A phenylalanine just a few residues from the N-terminus of the target, a BrnT family toxin from Cyanophyceae, lay surrounded by side chains from the framework and all three CDR loops of a 123-residue nanobody. The structures described here were computed rather than measured, as was every effect, which reflects how a structure prediction model rated the interface.

Target sequence: MTIFMQFREFDWDQSKRYSNIEKHRIDFAAVPPIFDGHCLIREDNRQDYQEIRMCLLGQLNGIICYVVYTIRGETCRLISARRANERERRKYQESIPQDGDC

Starting nanobody: EVQLLESGGGEVQPGGSLRLSCAASGFTFRKYWVSWYRQAPGKQREWVSTISIRGYTFYAESVKGRFTISRDNAKNTLYLQMSSLRAEDTAVYYCARLPMIDGWVLRQRNLVWGQGTLVTVKP

A model of the two together, with the target as the first chain:
């Protein structure tokens, strides 16, 4: 089954990339694989934004991350990426099939 | 009981148009992301289009520019306007409710499915 929201390309503002590494120790260049796994998404359309942003909770190298992005055609533009906080990690874990049920 | 009931399928010539409908009941329609999927004979079910609770739309590349997804929350109905139809669009089309946890959408598991409606584009 084809999964919706698969992107062919990723881009970002390079100054945002470097500030994200400084603040969160996550390089945007390493983020794209998060979209290939189990993830949760929602719209983040706060009134102070001119374009709709998307939020994602997903797993990247065993670490649950919170990613903000926008969509331009088949391109995902990364805005920020950080480790999930405790509440976000719990929500992500609740969305995964239970290990003991198999 | 959650139900999704598709209608509007039929036979059409290449280049023709059809409008699919999906009547939803048993849940708060306006609070869910909803999608169209399709399954051609002998193939896996594939994603076609999704519309968010705020009305933002997403399309598979194979249908962009030809298909339009929309929703009417007052009528609890999801639509797919299909135009410029091609033989490869022949499939059973399914309405789906995406699973949600506290406003977050889970992309790929535990979808609630409709019964499907057949679209045949004659070669």
């Amino acid at each position: 089954m084809t999964i919706f929201m698969q992107f062919r390309e990723f881009d970002w503002d390079q100054s945002k990339r470097y500030s994200n590494i400084e603040k969160h120790r996550i390089d945007f260049a390493a983020v794209p694989p998060i979209f290939d796994g189990h993830c949760l998404i929602r719209e983040d359309n706060r009134q102070d934004y001119q374009e709709i942003r998307m939020c994602l909770l997903g797993q990247l190298n065993g670490i649950i991350c919170y990613v903000v992005y926008t969509i331009r055609g088949e391109t995902c533009r990364l805005i920020s990426a950080r480790r999930a906080n405790e509440r976000e990690r719990r929500k992500y874990q609740e969305s995964i099939p239970q290990d003991g049920d198999c | 009981e959650v139900q999704l009931l598709e209608s509007g399928g039929g036979e059409v010539q290449p280049g023709g148009s059809l409008r699919l409908s999906c009547a939803a009941s048993g849940f708060t329609f306006r609070k869910y992301w909803v999608s169209w999927y399709r399954q051609a004979p002998g193939k896996q079910r594939e994603w076609v289009s999704t519309i968010s609770i705020r009305g933002y739309t997403f399309y598979a590349e194979s249908v962009k520019g030809r298909f339009t997804i929309s929703r009417d929350n007052a009528k609890n109905t999801l639509y797919l306007q299909m135009s410029s139809l091609r033989a490869e669009d022949t499939a059973v089309y399914y309405c789906a409710r995406l699973p949600m946890i506290d406003g977050w959408v889970l992309r790929q598991r535990n979808l609630v499915w409709g019964q499907g409606t057949l679209v045949t584009v004659k070669p």

Residues are numbered sequentially along each chain, not by an antibody scheme, and belong to the nanobody unless assigned to the toxin. The phenylalanine, toxin F4, touched W33, W47, T50, L98 and R107. CDR2 gathered around toxin E43, while in CDR3, V105 paired its backbone with that of toxin I41 and W104 lay across the neighbouring strands. Each candidate was made from the best design so far, the parent, and compared with it.

The first candidate, F58->V in CDR2, was predicted to be tolerated. The phenylalanine had rested against toxin M5 and I71, whereas valine touched toxin F4 instead. One nonpolar contact may have made up for the others, but with no gain the parent was kept.

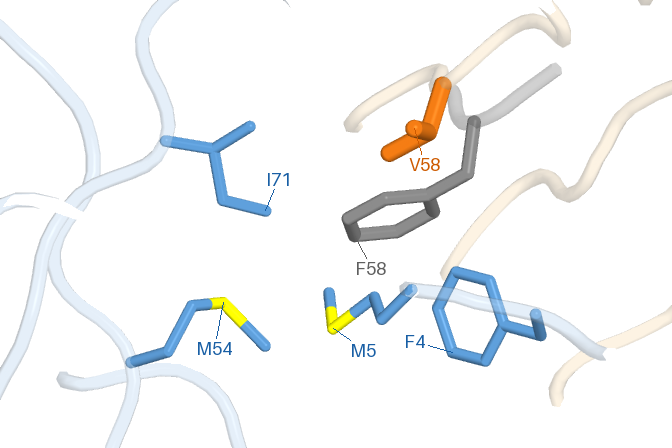
F58->V beside toxin F4, M5, M54 and I71, with the old side chain in gray, the new one in orange and the toxin's residues in blue. Here and below, any dashes link polar atoms that lie close in one sampled model; the text goes by what most predictions agree on, which may be fewer bonds.

Combining D102->E, W104->R, V105->R and R107->Y in CDR3 was predicted to be severely damaging, and the nanobody could not be placed reliably. In the parent, D102 had formed a salt bridge with toxin K91, W104 had covered a patch including toxin L40, I41 and L57, and R107 had donated hydrogen bonds to the toxin's backbone. Arginine seemed a poor match for that largely nonpolar patch, although no single mutation could be blamed.

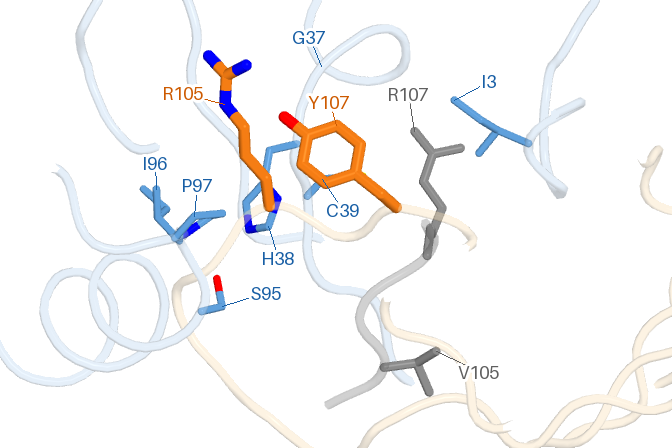
R107->Y and V105->R, laid onto the parent's pose, near toxin I3, H38, C39 and P97.

With I53->L in CDR2, computed binding stayed level. Both residues hydrogen-bonded to toxin E43 through the main chain, a contact that presumably depended little on how the side chain branched. The mutation was not retained.

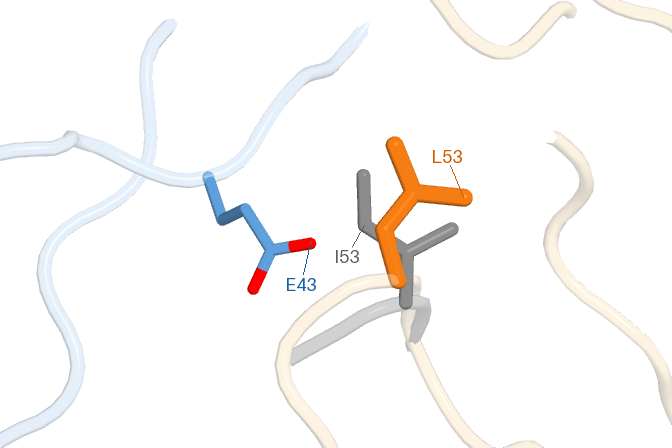
I53->L next to toxin E43.

The CDR3 mutation Q108->D was predicted to be advantageous. Glutamine had leaned on toxin I3, while aspartate lay against toxin H38 and hydrogen-bonded to it, and the adjacent R109 also came into contact with that histidine. A carboxylate is a good acceptor for an imidazole NH, so closer engagement of this toxin loop may have accounted for the gain. This candidate became the parent.

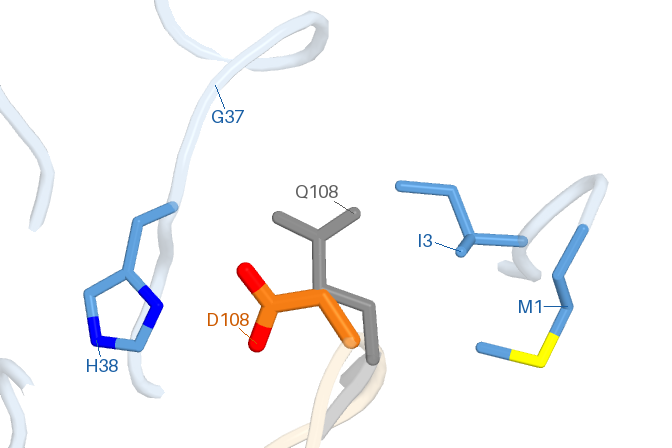
Q108->D with toxin M1, I3, G37 and H38.

Next door, R107->K was predicted to destabilize the complex and was dropped. Arginine had hydrogen-bonded to the backbone of toxin F4, M5, F35 and G37. Lysine kept only the bond to toxin F35, though it added a main-chain pairing with toxin C39. In this setting its compact ammonium group apparently could not replace the broad guanidinium, which had linked separate stretches of the toxin.

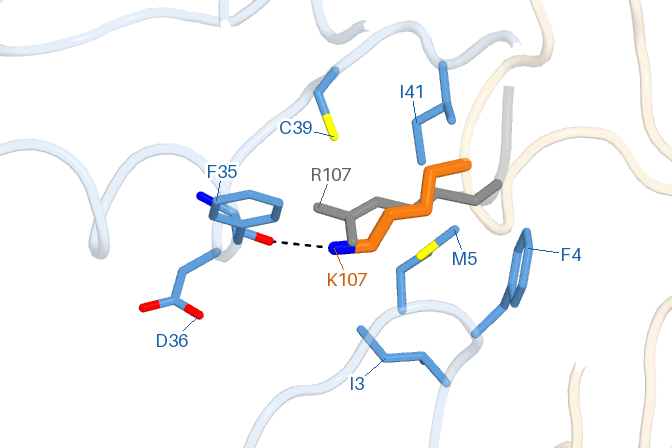
R107->K among toxin F4, M5, F35 and C39.

V105->Y was expected neither to help nor to hurt, and the parent stood. Tyrosine preserved valine's backbone hydrogen bond with toxin I41 and added no steady packing of its own. Such pairing along a strand can accommodate quite different side chains.

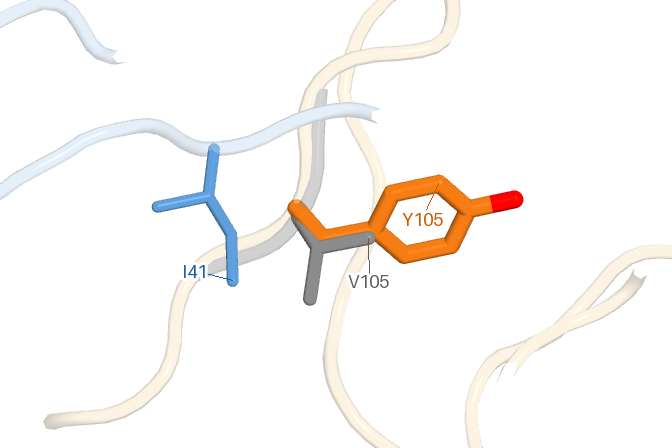
V105->Y alongside toxin I41.

Computed binding went down with L98->T, at the base of CDR3. Leucine had touched toxin F4, but threonine made no lasting contact with the toxin, and T50 lost its contact with the same ring. The shorter, more polar side chain probably left the phenylalanine less well enclosed, and leucine was retained.

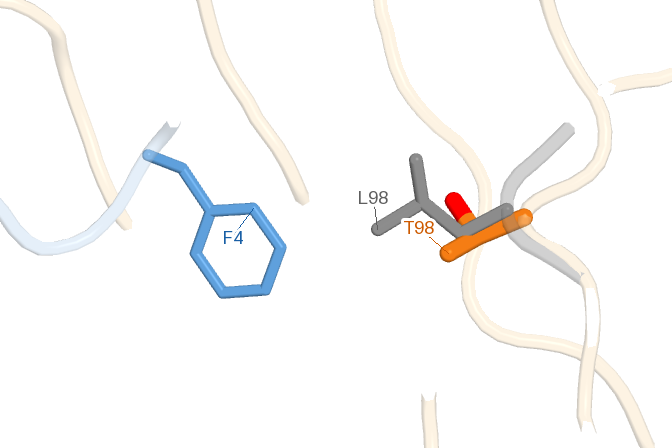
L98->T and toxin F4.

In CDR2, Y56->S was predicted to be tolerated, without displacing the parent. Serine still touched toxin I52 and gained a hydrogen bond to toxin E43, so the aromatic ring seemed dispensable. The hydrogen bond between D108 and toxin H38 disappeared at no net cost, a reason not to credit that bond alone for the earlier gain.

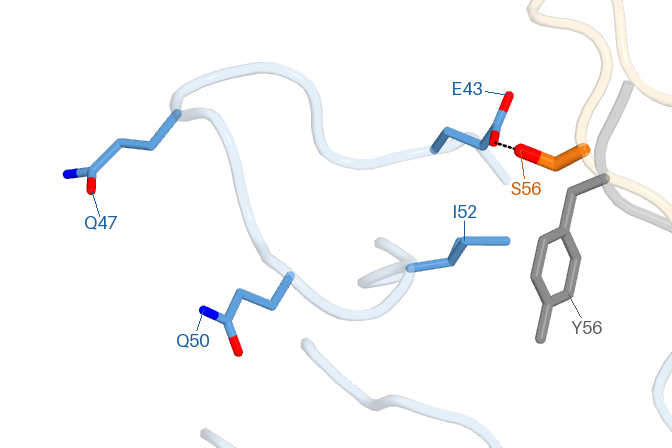
Y56->S near toxin E43, Q47, Q50 and I52.

The candidate carrying L106->K in CDR3 was about as good a predicted binder as its parent and was set aside. Leucine had contacted toxin H38 and L40, and lysine contacted toxin L40 and S95. Its methylene chain plausibly stood in for leucine, while new contacts from I101 may have offset those that R107 lost.

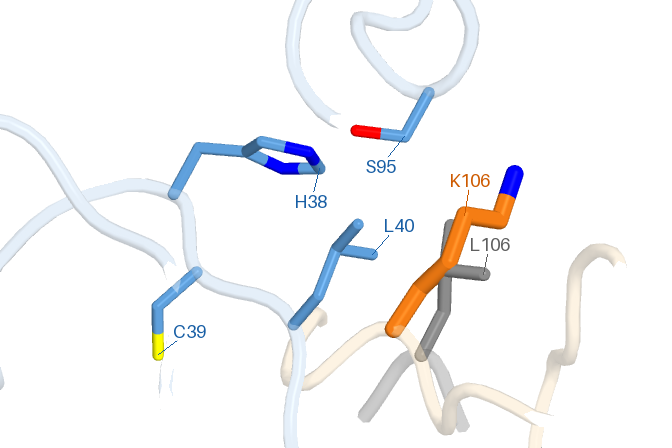
L106->K beside toxin H38, C39, L40 and S95.

When S52->R, R54->L, F58->K and D102->Q were made together, computed binding fell sharply and no trustworthy arrangement of the complex emerged. In the parent, S52 and R54 had engaged toxin E43, F58 had covered toxin F4, M5 and I71, and D102 had paired with toxin K91. Crowding at position 52, a charge on a nonpolar patch and removal of the salt bridge were all possible causes. None of these mutations went forward.

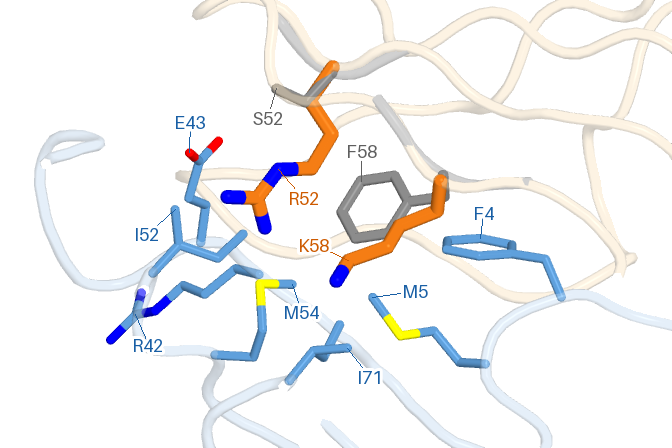
F58->K and S52->R, superimposed on the parent's pose, with toxin F4, M5, E43 and I71.

Y56->R was predicted to be neutral. Arginine kept tyrosine's contact with toxin I52 and formed a salt bridge with toxin E43, yet the parent was not bettered. Charged groups give up favorable interactions with water in order to pair, which may have cancelled the benefit.

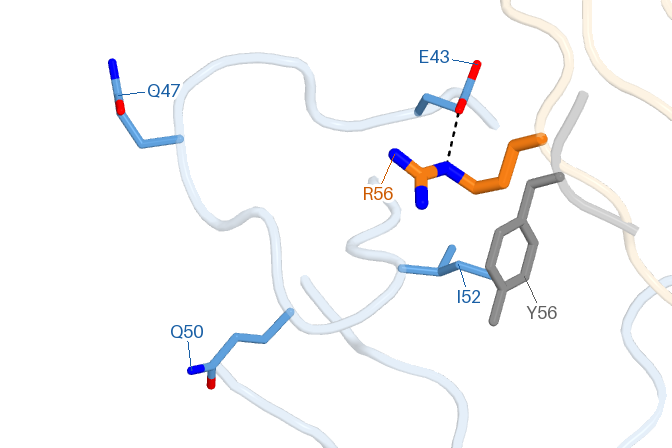
Y56->R with toxin E43, Q47, Q50 and I52.

F58->M also left computed binding about where it was, and the parent remained. Of phenylalanine's contacts with toxin F4, M5 and I71, methionine preserved only the one with toxin M5. Together with the valine result, this suggested that position 58 accepted nonpolar side chains of several shapes.

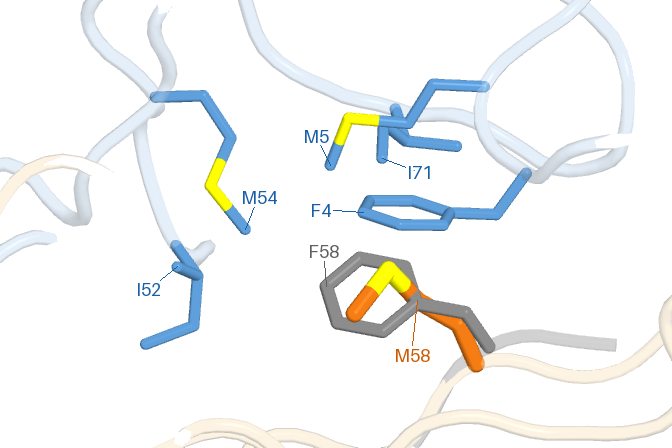
F58->M amid toxin F4, M5, M54 and I71.

A candidate with W33->D, F58->Y, G103->Y and L106->I was a far poorer predicted binder and was discarded, its position on the toxin uncertain. W33 in CDR1 had lain against toxin F4, E43 and M54, and G103 had only grazed toxin I41 and R42. Aspartate would have replaced a broad ring with a negative charge near toxin E43, and tyrosine in place of glycine might have distorted CDR3, but these effects were not separated.

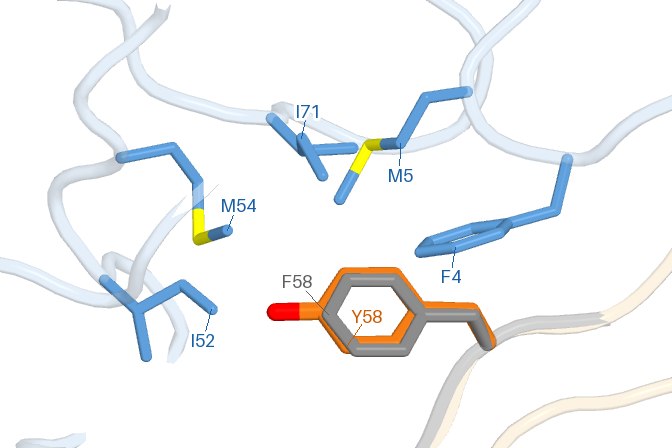
F58->Y, placed on the parent's pose, near toxin F4, M5, M54 and I71.

L98->F was predicted to be tolerated but was not adopted. Like leucine, phenylalanine reached toxin F4. Set beside the threonine result, this implied that sufficient nonpolar bulk mattered here and that an aromatic ring offered nothing extra.

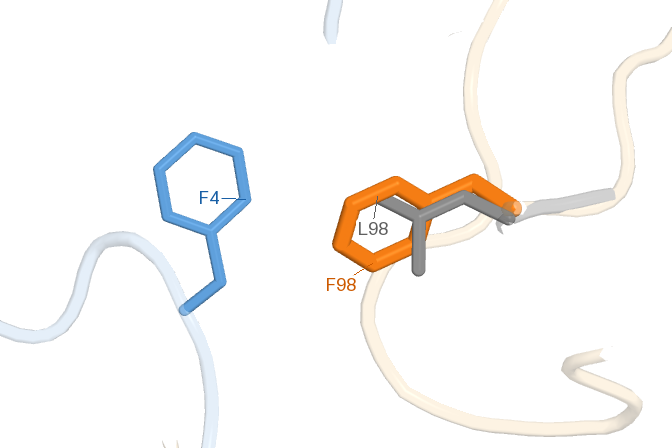
L98->F next to toxin F4.

The combination of Y56->N, V105->Y, L106->I and R107->K was predicted to stabilize the complex, and it became the new parent. N56 hydrogen-bonded to toxin E43 while still touching toxin I52. Y105 kept the backbone pairing and now also rested on toxin F4 and I41, and I106 stayed against toxin L40. K107 bonded to the backbone of toxin F35 and C39, as it had when introduced alone, and additionally touched toxin I41.

Singly, R107->K had been unfavorable and V105->Y neutral, so their effects may have depended on their neighbours. One reading was that tyrosine took over the contact with toxin F4 that arginine gave up. However, Y56->N and L106->I were never tried alone, and the credit belonged to the set.

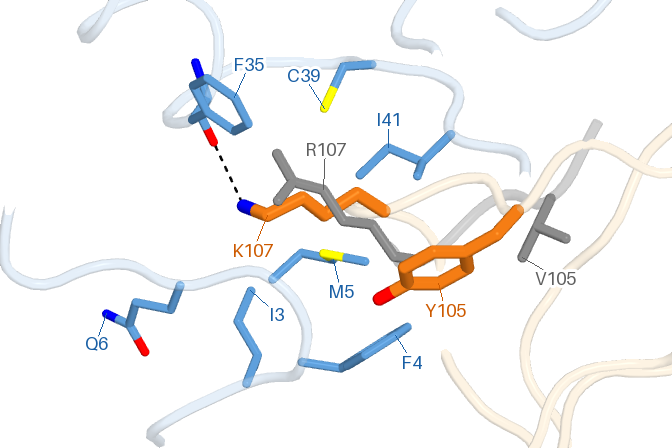
R107->K and V105->Y among toxin F4, M5, F35, C39 and I41.

On this background, I106->P was predicted to be strongly damaging and was rejected. Proline still touched toxin L40, and R109 even gained a hydrogen bond to toxin H38, but K107 lost its bond to the backbone of toxin F35. These changes hardly explained so large a drop. Since leucine, lysine and isoleucine had all been accommodated, proline's ring may have strained a segment whose backbone paired with the toxin on either side.

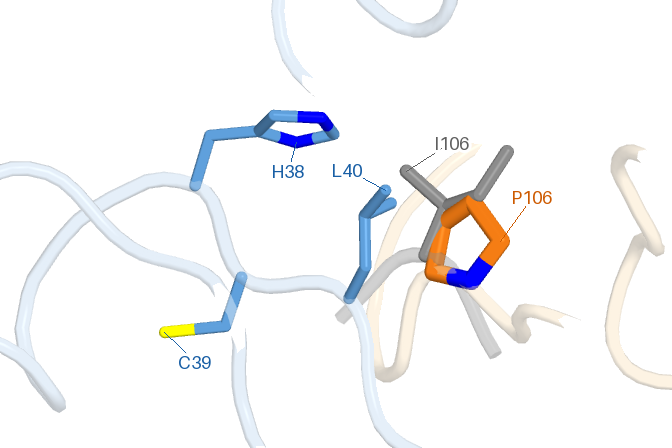
I106->P beside toxin H38, C39 and L40.

Together, T50->Y, F58->Y, D102->K and R109->N were expected to hurt, so the parent was kept. Y50 still touched toxin F4, but L98 no longer did, and Y58 exchanged nonpolar packing for a hydrogen bond to toxin E43. K102 lost the salt bridge and only brushed toxin K91, now a like charge, while N109 lacked arginine's bond to the backbone of toxin S95. Any of these losses could have contributed.

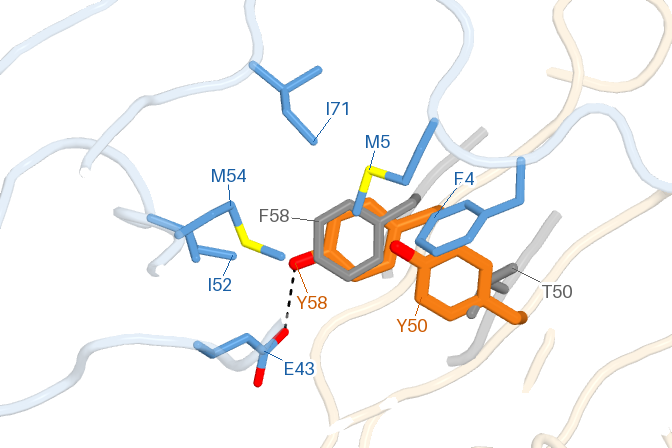
F58->Y and T50->Y with toxin F4, E43, M54 and I71.

The candidate bearing N56->R, F58->D, L98->E and Y105->F was a poorer predicted binder and went no further. R56 formed a salt bridge with toxin E43 and F105 maintained the backbone pairing, but the nanobody shifted. E98 found no steady partner, and W47, T50 and residue 105 lost contact with toxin F4, although D58 still touched it. Placing carboxylates around a nonpolar ring was a likely cause, though not one tested in isolation.

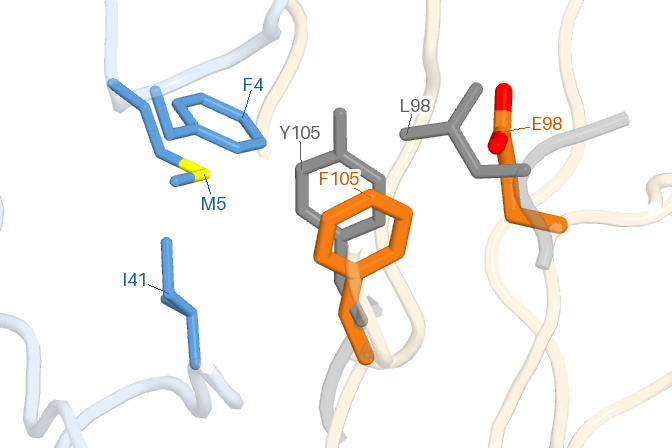
Y105->F and L98->E near toxin F4, M5 and I41.

R54->Y, D102->E, W104->E and Y105->I were jointly predicted to destabilize the complex greatly, leaving no dependable model of the contacts. The parent's W104 had spread over toxin L40, I41, R42, C55, L56, L57 and K91, a surface that a small, charged glutamate could scarcely cover. Both candidates that replaced this tryptophan fared very badly, but both also altered positions 102 and 105, so its importance remained an inference.

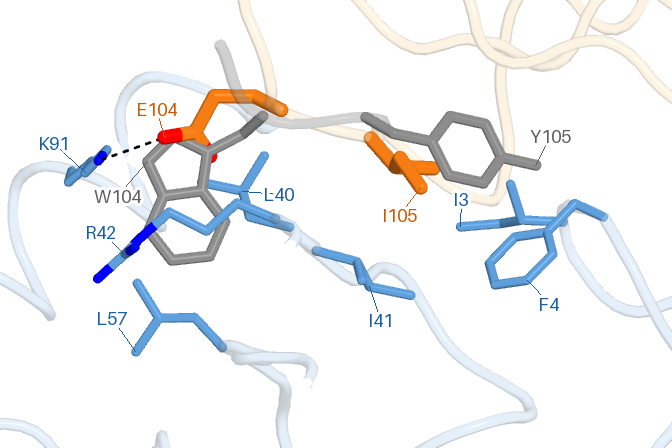
W104->E and Y105->I, overlaid on the parent's pose, with toxin F4, L40, I41, L57 and K91.

The best design overall therefore carried Q108->D together with Y56->N, V105->Y, L106->I and R107->K. It was a far better predicted binder than the starting nanobody, and its interface was modelled with confidence.

Final nanobody: EVQLLESGGGEVQPGGSLRLSCAASGFTFRKYWVSWYRQAPGKQREWVSTISIRGNTFYAESVKGRFTISRDNAKNTLYLQMSSLRAEDTAVYYCARLPMIDGWYIKDRNLVWGQGTLVTVKP

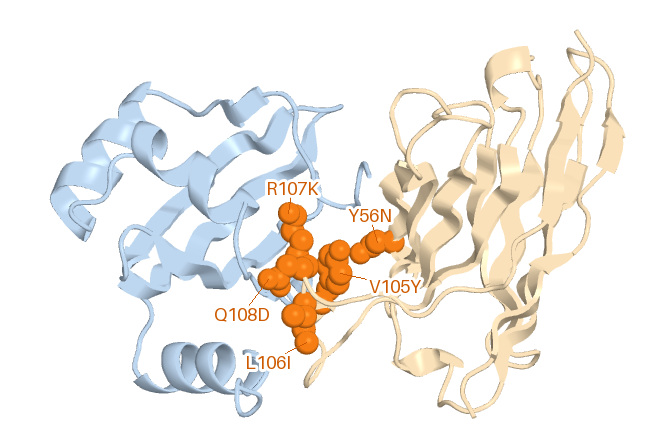
The whole final complex, with the toxin in pale blue, the nanobody in pale orange and the side chains that differ from the start as orange spheres.

Against this toxin, the predictions favored a largely nonpolar enclosure for toxin F4, built from W33, W47, T50, F58, L98 and Y105, with a large hydrophobic residue at 98 and some freedom of shape at 58. The favored designs also kept tryptophan at 104 over the strands bearing toxin L40 and L57, and aspartate at 102 opposite toxin K91. Aspartate at 108, beside toxin H38, was the only mutation predicted to help on its own. The CDR3 backbone paired with toxin I41 and C39, and position 107 suited a cationic hydrogen-bond donor, either arginine or, in the company of the other final mutations, lysine. Around toxin E43, S52 supplied a small polar partner, while position 56 accepted varied side chains and an added polar bond there was not enough by itself.

The predictions argued against proline at 106 and a short polar residue at 98. With less certainty, because the mutations came in groups, they also argued against replacing W33 or W104 and against adding charges at positions 58 and 98, next to the toxin's phenylalanine.